A nanobody against a Halieaceae oxidoreductase

The target is an oxidoreductase from the Halieaceae, or possibly one domain of it.

Target sequence: MTTVTPASGAPVQQRLIRDGAVVADDWLPPAEQTPGEGERRILTLAQWQAAGSPAGAAVQLETDDDPAALLDALPGLALVAVHFEAFTDGRGFSLARRLREAGFTGELRARGSLLPDQAHYLRRCGFNALEFSDPDRLAQARERLAVFSTDYQGAADQPLPLFRRRA

Starting nanobody: QVQLQESGGGLVQAGGSLRLSCAASGTTSSIIVTGWYRQAPGKERELVAGISSLGSTYYADSVKSRFTISRDNAKNTVYLQMNSLKPEDTAVYYCAALARIEDPTTYWGQGTQVTVSS

Folding the sequences together gives this model.
Amino acid sequence: MTTVTPASGAPVQQRLIRDGAVVADDWLPPAEQTPGEGERRILTLAQWQAAGSPAGAAVQLETDDDPAALLDALPGLALVAVHFEAFTDGRGFSLARRLREAGFTGELRARGSLLPDQAHYLRRCGFNALEFSDPDRLAQARERLAVFSTDYQGAADQPLPLFRRRA
Amino acid sequence: QVQLQESGGGLVQAGGSLRLSCAASGTTSSIIVTGWYRQAPGKERELVAGISSLGSTYYADSVKSRFTISRDNAKNTVYLQMNSLKPEDTAVYYCAALARIEDPTTYWGQGTQVTVSS
Repeated sequence: MTTVTPASGAPVQQRLIRDGAVVADDWLPPAEQTPGEGERRILTLAQWQAAGSPAGAAVQLETDDDPAALLDALPGLALVAVHFEAFTDGRGFSLARRLREAGFTGELRARGSLLPDQAHYLRRCGFNALEFSDPDRLAQARERLAVFSTDYQGAADQPLPLFRRRA
Repeated sequence: QVQLQESGGGLVQAGGSLRLSCAASGTTSSIIVTGWYRQAPGKERELVAGISSLGSTYYADSVKSRFTISRDNAKNTVYLQMNSLKPEDTAVYYCAALARIEDPTTYWGQGTQVTVSS
């Protein structure tokens, strides 16, 4: 469990953007050991399956995991996280799209190796939650989401730095 | 389809410099981020540096301040300037690009050898 403090070193709250807002993270990250009684911890796919595929769980997929194992359980999951080992790995984006196409409406979280200015693209692929352990990267990601929201409301000249600079 | 071609590797004395190039061809407007990876013999491939289409950069701690990633959009080329090279930088360096076509797809170059002698 993590808590939020306004001062530096806050034990939680500065690492998760959900639906455009910084929110408290109710879940501990995955670990090798089985969660303790009452512990709200994201399970790996293998841990979730070994526990009997419980409803109410938070489950993490690696980018090379097959999401078929989750499809029948999706309505009952608290969240699905996709873990990126590298920000150049396109499979995580494809997983998000497949999960949304299969009807998942819950929290779909991107975590791991992410660049903040990919935040808009992650959202367009189906992620509504972005995890950044570095507070500066979290702030940059939130800033990028605000800029892209303005771009969708604006004229044909999108204020994307590279495209604007080319024009 | 995106094709990537690395160049600029070679043998260099410790303390020297090399500039690697990653030239992209094909549907290059679909590239959203380009990264440089390296793999030393017996080691896992590691991400060294990256640059997004929006200009944000990333550097691994082991190369921060010594390496600079940049891009030339007119040439569709991403550069890795490697200064103050150490024997520990010896590896095959790979370029990778994530492109947004119908499905996001990662494209890899074939690699270029960098050898730093003491």

The site on the target includes a loop from Ala86 to Asp89 and helical stretches bearing Gly90, Phe93, Arg97, Asp117 and Tyr121, so aromatic rings lie among charged groups. The nanobody meets it with all three CDR loops and part of its framework. Numbering runs sequentially along each chain and follows no antibody scheme.

Each mutant is made from the running best, at first the starting nanobody. All structures and binding outcomes are computational estimates, and none has been measured.

The first mutant combines Gly35Trp in CDR1 with Ser53Gly in CDR2. It seems from the prediction to bind far less strongly than the running best. Gly35 only grazes target Thr88, Ser53 has no lasting contact, and the mutant cannot be placed reliably on the target. An indole may be too bulky where glycine stood, though the two swaps are not tested apart.

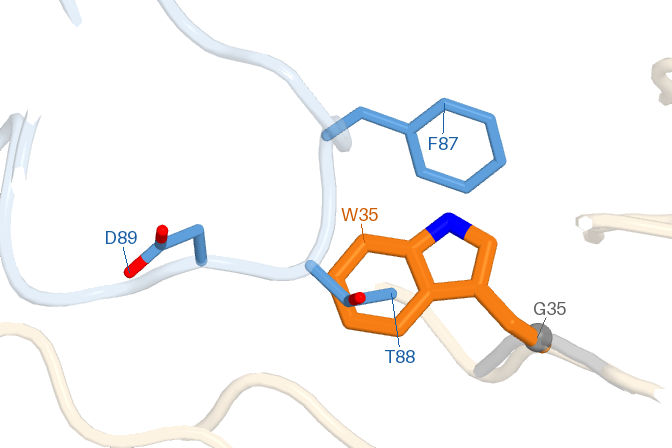
Gly35Trp laid onto the earlier pose near target Phe87, Thr88 and Asp89, with the old side chain gray, the new one orange and target residues blue. Only one of the repeated predictions is pictured each time, with dashes for its possible hydrogen bonds; the text goes by what most predictions agree on, which may be fewer bonds.

Put simply, Ile32Met in CDR1 is predicted to make the binder stick more tightly, and this mutant becomes the running best. Both side chains rest against target Tyr121, so the contacts alone do not explain the gain. Unbranched, flexible methionine may fit the ring more closely.

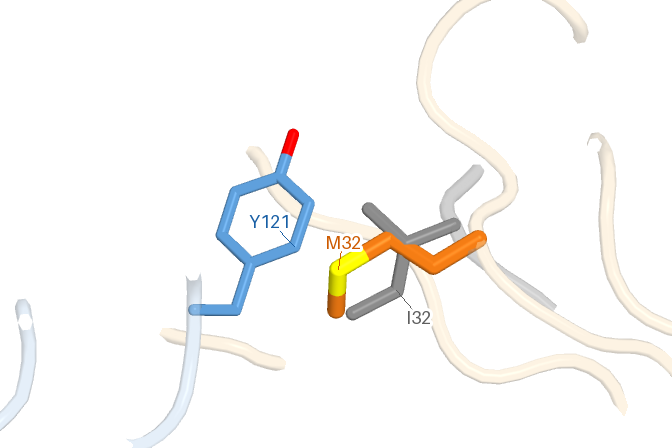
Ile32Met beside target Tyr121.

With Leu54Val in CDR2 and Leu98Val in CDR3, the modelled binder falls far short of the running best. Leu54 lies against target Asp117, and Leu98 against target Thr88 and Phe93, whereas the mutant has no dependable bound arrangement. Valine is still hydrophobic but one carbon shorter, so reach may matter at one or both positions.

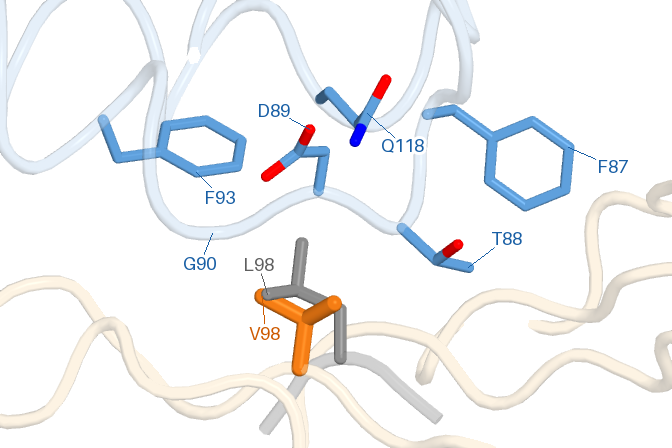
Leu98Val among target Thr88, Asp89, Gly90 and Phe93.

Consider Ile101Gly with Pro104Phe, both in CDR3. Predicted affinity is raised, and both swaps are carried forward. Position 101 has no regular partner before or after. Pro104 touches target Phe93, while Phe104 covers target Gly90, Phe93 and Cys125. The binder's Met32 also gains contact with target Phe93, and its Ser56 with target Asp117. The ring plausibly fills a nonpolar patch, although glycine may contribute by loosening the loop.

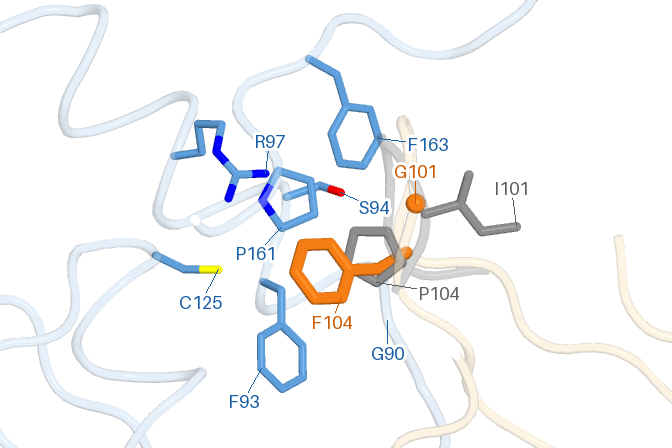
Pro104Phe and Ile101Gly near target Gly90, Phe93 and Cys125, with the old binder laid onto the new pose.

For Thr106Ile in CDR3, the computed verdict is a large impairment. Thr106 hydrogen-bonds to the backbone of target Thr88, and with isoleucine no trustworthy complex emerges. Isoleucine keeps the branching but adds bulk and lacks a hydroxyl, which suggests that this spot needs a small hydrogen-bonding group.

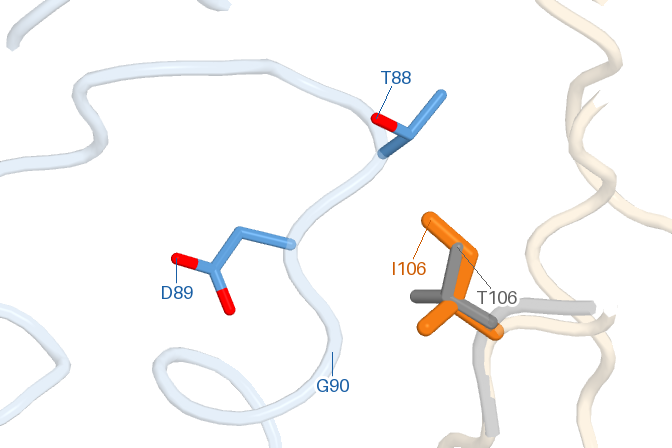
Thr106Ile beside target Thr88, Asp89 and Gly90.

The mutant carrying Asp103Glu and Phe104Tyr seems, as modelled, to bind about as strongly as the running best, and is not kept. Asp103 has no persistent contact in this comparison, and Glu103 only brushes target Ser94 and Arg97. Tyr104 covers target Gly90, Phe93 and Cys125 just as phenylalanine does, so the added hydroxyl appears to be tolerated.

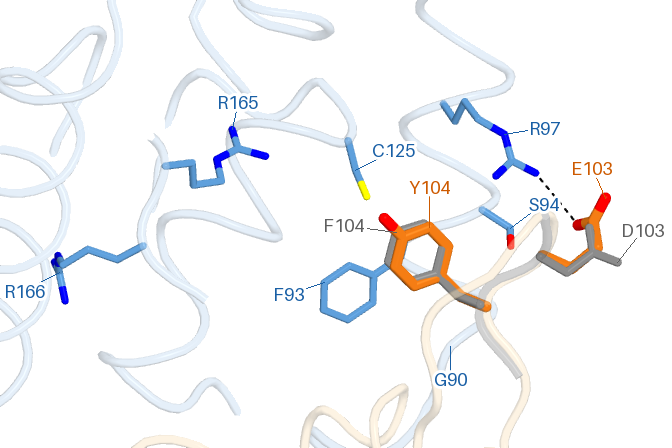
Phe104Tyr and Asp103Glu with target Gly90, Phe93, Ser94, Arg97 and Cys125.

In short, Gly50Lys in CDR2 is expected to make the binder stick far less tightly. Gly50 lies just within reach of target Phe87, and the lysine mutant finds no convincing position. There is probably too little room for a long side chain, and burying its charge beside an aromatic ring could add to the cost.

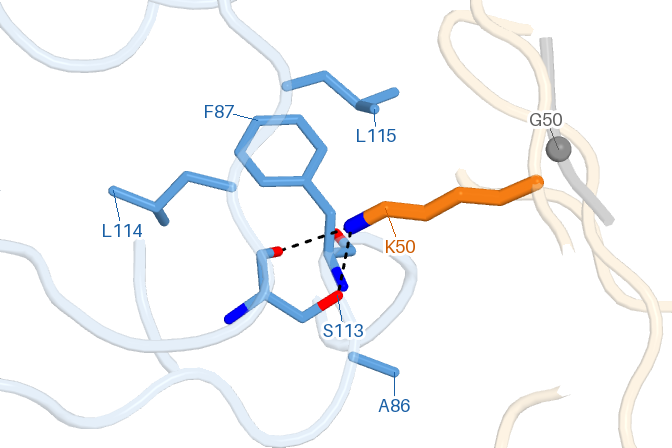
Gly50Lys near target Ala86, Phe87 and Leu115.

With Tyr58Trp in CDR2, the binder is predicted to outbind the running best, and takes its place. Either ring lies against target Phe87, and the binder's framework Leu47 now also meets target Ala86. The broader indole may cover more of this hydrophobic surface.

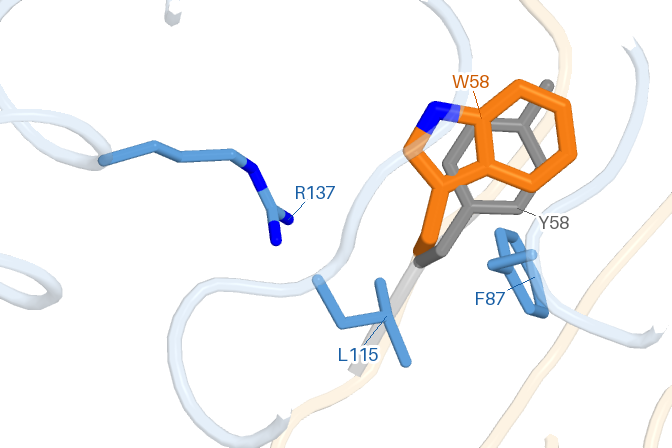
Tyr58Trp with target Phe87, Leu115 and Arg137.

Consider Leu98His. Relative to the running best, computed affinity is sharply lowered. Leu98 nestles against target Thr88, Asp89, Gly90 and Phe93, while the mutant's placement is too uncertain to assign contacts. A flat, polar imidazole is probably a poor substitute for an aliphatic chain so closely surrounded.

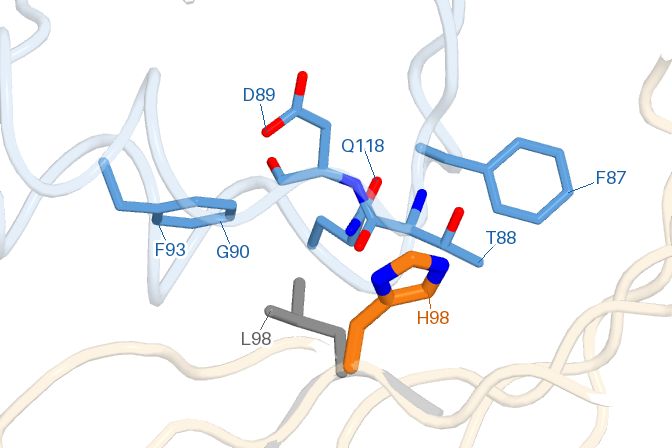
Leu98His laid onto the earlier pose, among target Thr88, Asp89, Gly90 and Phe93.

Ser52Asn in CDR2 brings a large predicted impairment. Ser52 sits against target Asp117 and hydrogen-bonds to it, and the mutant yields no reliable complex. Asparagine can also donate hydrogen bonds, so the difficulty more likely lies in the size and geometry of its amide than in polarity.

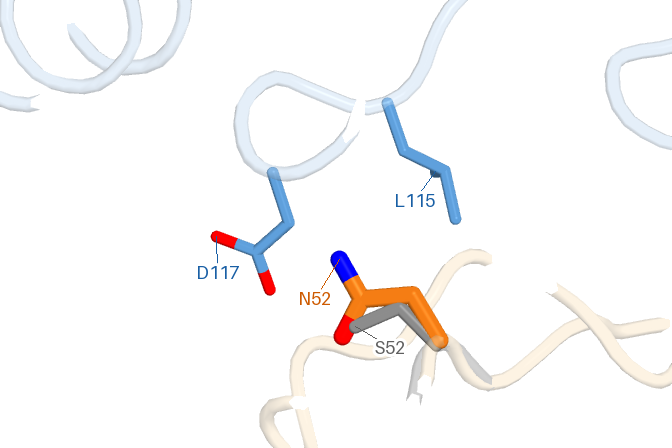
Ser52Asn laid onto the earlier pose, beside target Leu115 and Asp117.

It seems that Ser56His in CDR2, together with Gly101Tyr, gives weaker modelled binding than the running best. Ser56 has a backbone hydrogen bond with target Asp117, whereas His56 merely skims that residue and target Leu115, Pro116, Arg137 and Gln140. Position 101 still has no steady partner. The lost bond may explain the decline, but tyrosine could also alter the shape of CDR3.

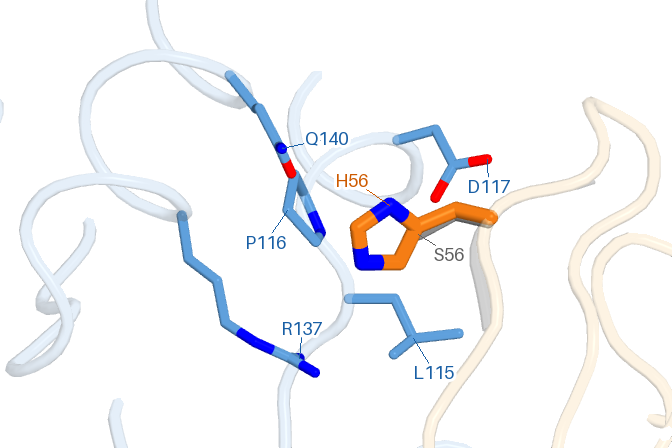
Ser56His with target Leu115, Pro116, Asp117, Arg137 and Gln140.

Put simply, Leu98Glu makes the predicted grip far looser. Leucine's contacts with target Thr88 through Gly90 and Phe93 give way to no well-defined binding mode. A carboxylate here would presumably have to shed water and sit near the like charge of target Asp89.

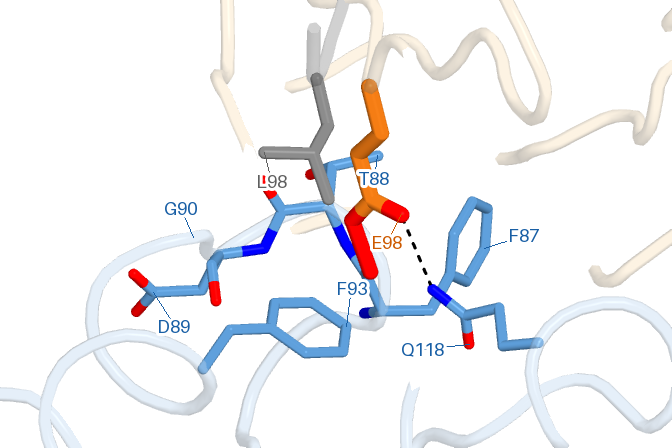
Leu98Glu among target Thr88, Asp89, Gly90 and Phe93.

With Asp103Tyr and Phe104Leu in place, the binder is computed to underperform the running best by a wide margin. In the current running best, Asp103 forms a salt bridge with target Arg97, and Tyr103 offers no lasting contact in return. Leu104 keeps target Phe93 but loses Gly90 and Cys125, and the binder's Met32 parts from target Phe93. The missing charge pair, the reduced nonpolar cover or both could be responsible.

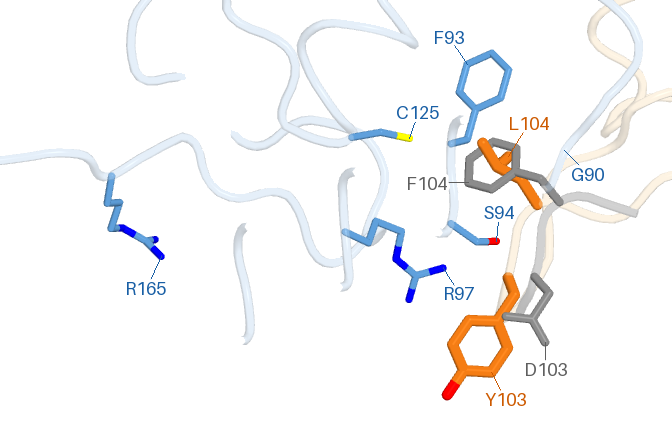
Phe104Leu and Asp103Tyr with target Gly90, Phe93, Arg97 and Cys125.

Consider Ser56Arg with Arg100Ala in CDR3. Modelled affinity is raised, and this mutant becomes the running best. Where Ser56 has a backbone hydrogen bond with target Asp117, Arg56 forms a salt bridge to it, lies along target Pro116 and hydrogen-bonds to target Gln140. Ala100 keeps the contact with target Tyr121 and removes a positive charge that lies near target Arg124 in the starting complex. The binder's Met32 also gains target Gln118, and its Phe104 gains target Tyr121. Either swap could improve the match of charges, and their shares cannot be separated.

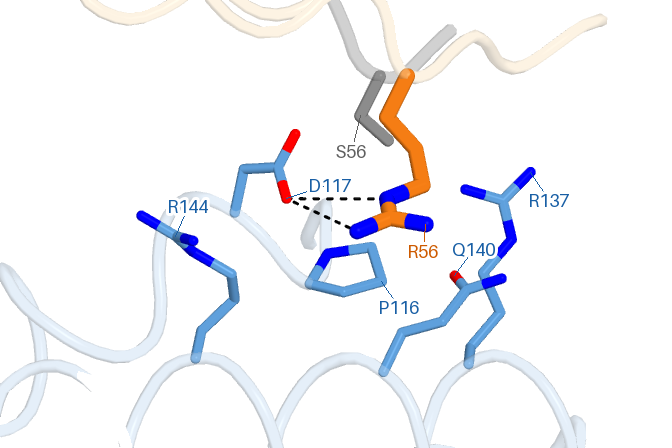
Ser56Arg with target Pro116, Asp117 and Gln140.

For Ser52Thr with Leu98His, the prediction is a severe impairment. Ser52 bonds to target Asp117 and Leu98 spans target Thr88 to Gly90 and Phe93, but the mutant has no credible placement. Leu98His alone does similar damage in an earlier design, so this result says little about threonine.

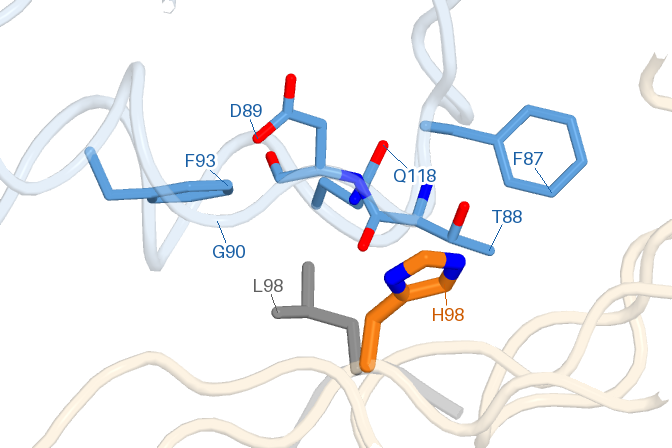
Leu98His in the double mutant, laid onto the earlier pose near target Thr88, Asp89, Gly90 and Phe93.

The mutant with Ser52Thr and Trp58Tyr seems, by computation, to bind far less strongly than the running best. Thr52 keeps the hydrogen bond to target Asp117, and Tyr58 still meets target Phe87 and Leu115 while adding Arg137. Elsewhere, hydrogen bonds from binder Arg56 to target Gln140 and from binder Thr57 to target Arg137 disappear, while CDR3 gains a salt bridge and a hydrogen bond. These mixed changes do not fully explain so large a drop. Undoing the earlier tryptophan swap probably contributes, and threonine's methyl may shift CDR2.

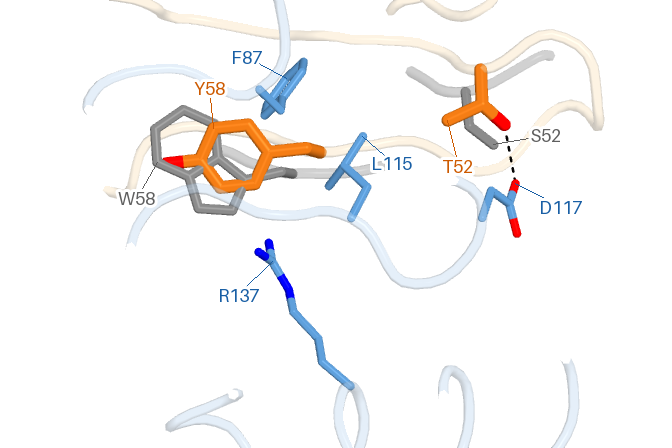
Trp58Tyr and Ser52Thr with target Phe87, Leu115, Asp117 and Arg137.

The best design overall carries Ile32Met, Ser56Arg, Tyr58Trp, Arg100Ala, Ile101Gly and Pro104Phe. It is predicted to bind far better than the starting nanobody, and its interface is modelled with confidence.

Final nanobody: QVQLQESGGGLVQAGGSLRLSCAASGTTSSIMVTGWYRQAPGKERELVAGISSLGRTWYADSVKSRFTISRDNAKNTVYLQMNSLKPEDTAVYYCAALAAGEDFTTYWGQGTQVTVSS

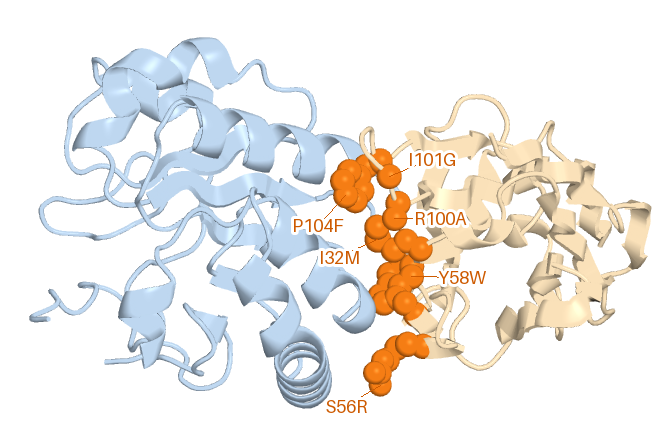
The whole final complex, with the target pale blue, the binder pale orange and side chains that differ from the start as orange spheres.

Against this target, the predictions favor close nonpolar cover of its aromatic residues. Binder Met32 and Phe104 lie against target Phe93 and Tyr121, binder Trp58 covers target Phe87 and Leu115, and binder Leu98 fits along target Thr88 to Gly90. Tyrosine also appears acceptable at position 104. The favored polar contacts come from small hydroxyl side chains, Ser52 for target Asp117 and Thr106 for the backbone of target Thr88. A long cation at binder position 56, reaching target Asp117 and Gln140, is favored in company with alanine at 100.

The predictions disfavor histidine or glutamate at binder position 98, asparagine at 52, isoleucine at 106 and lysine in place of Gly50. Paired swaps warn, less conclusively, against bulk at Gly35, shortening Leu54 or Leu98, and giving up the acid at 103 along with the ring at 104.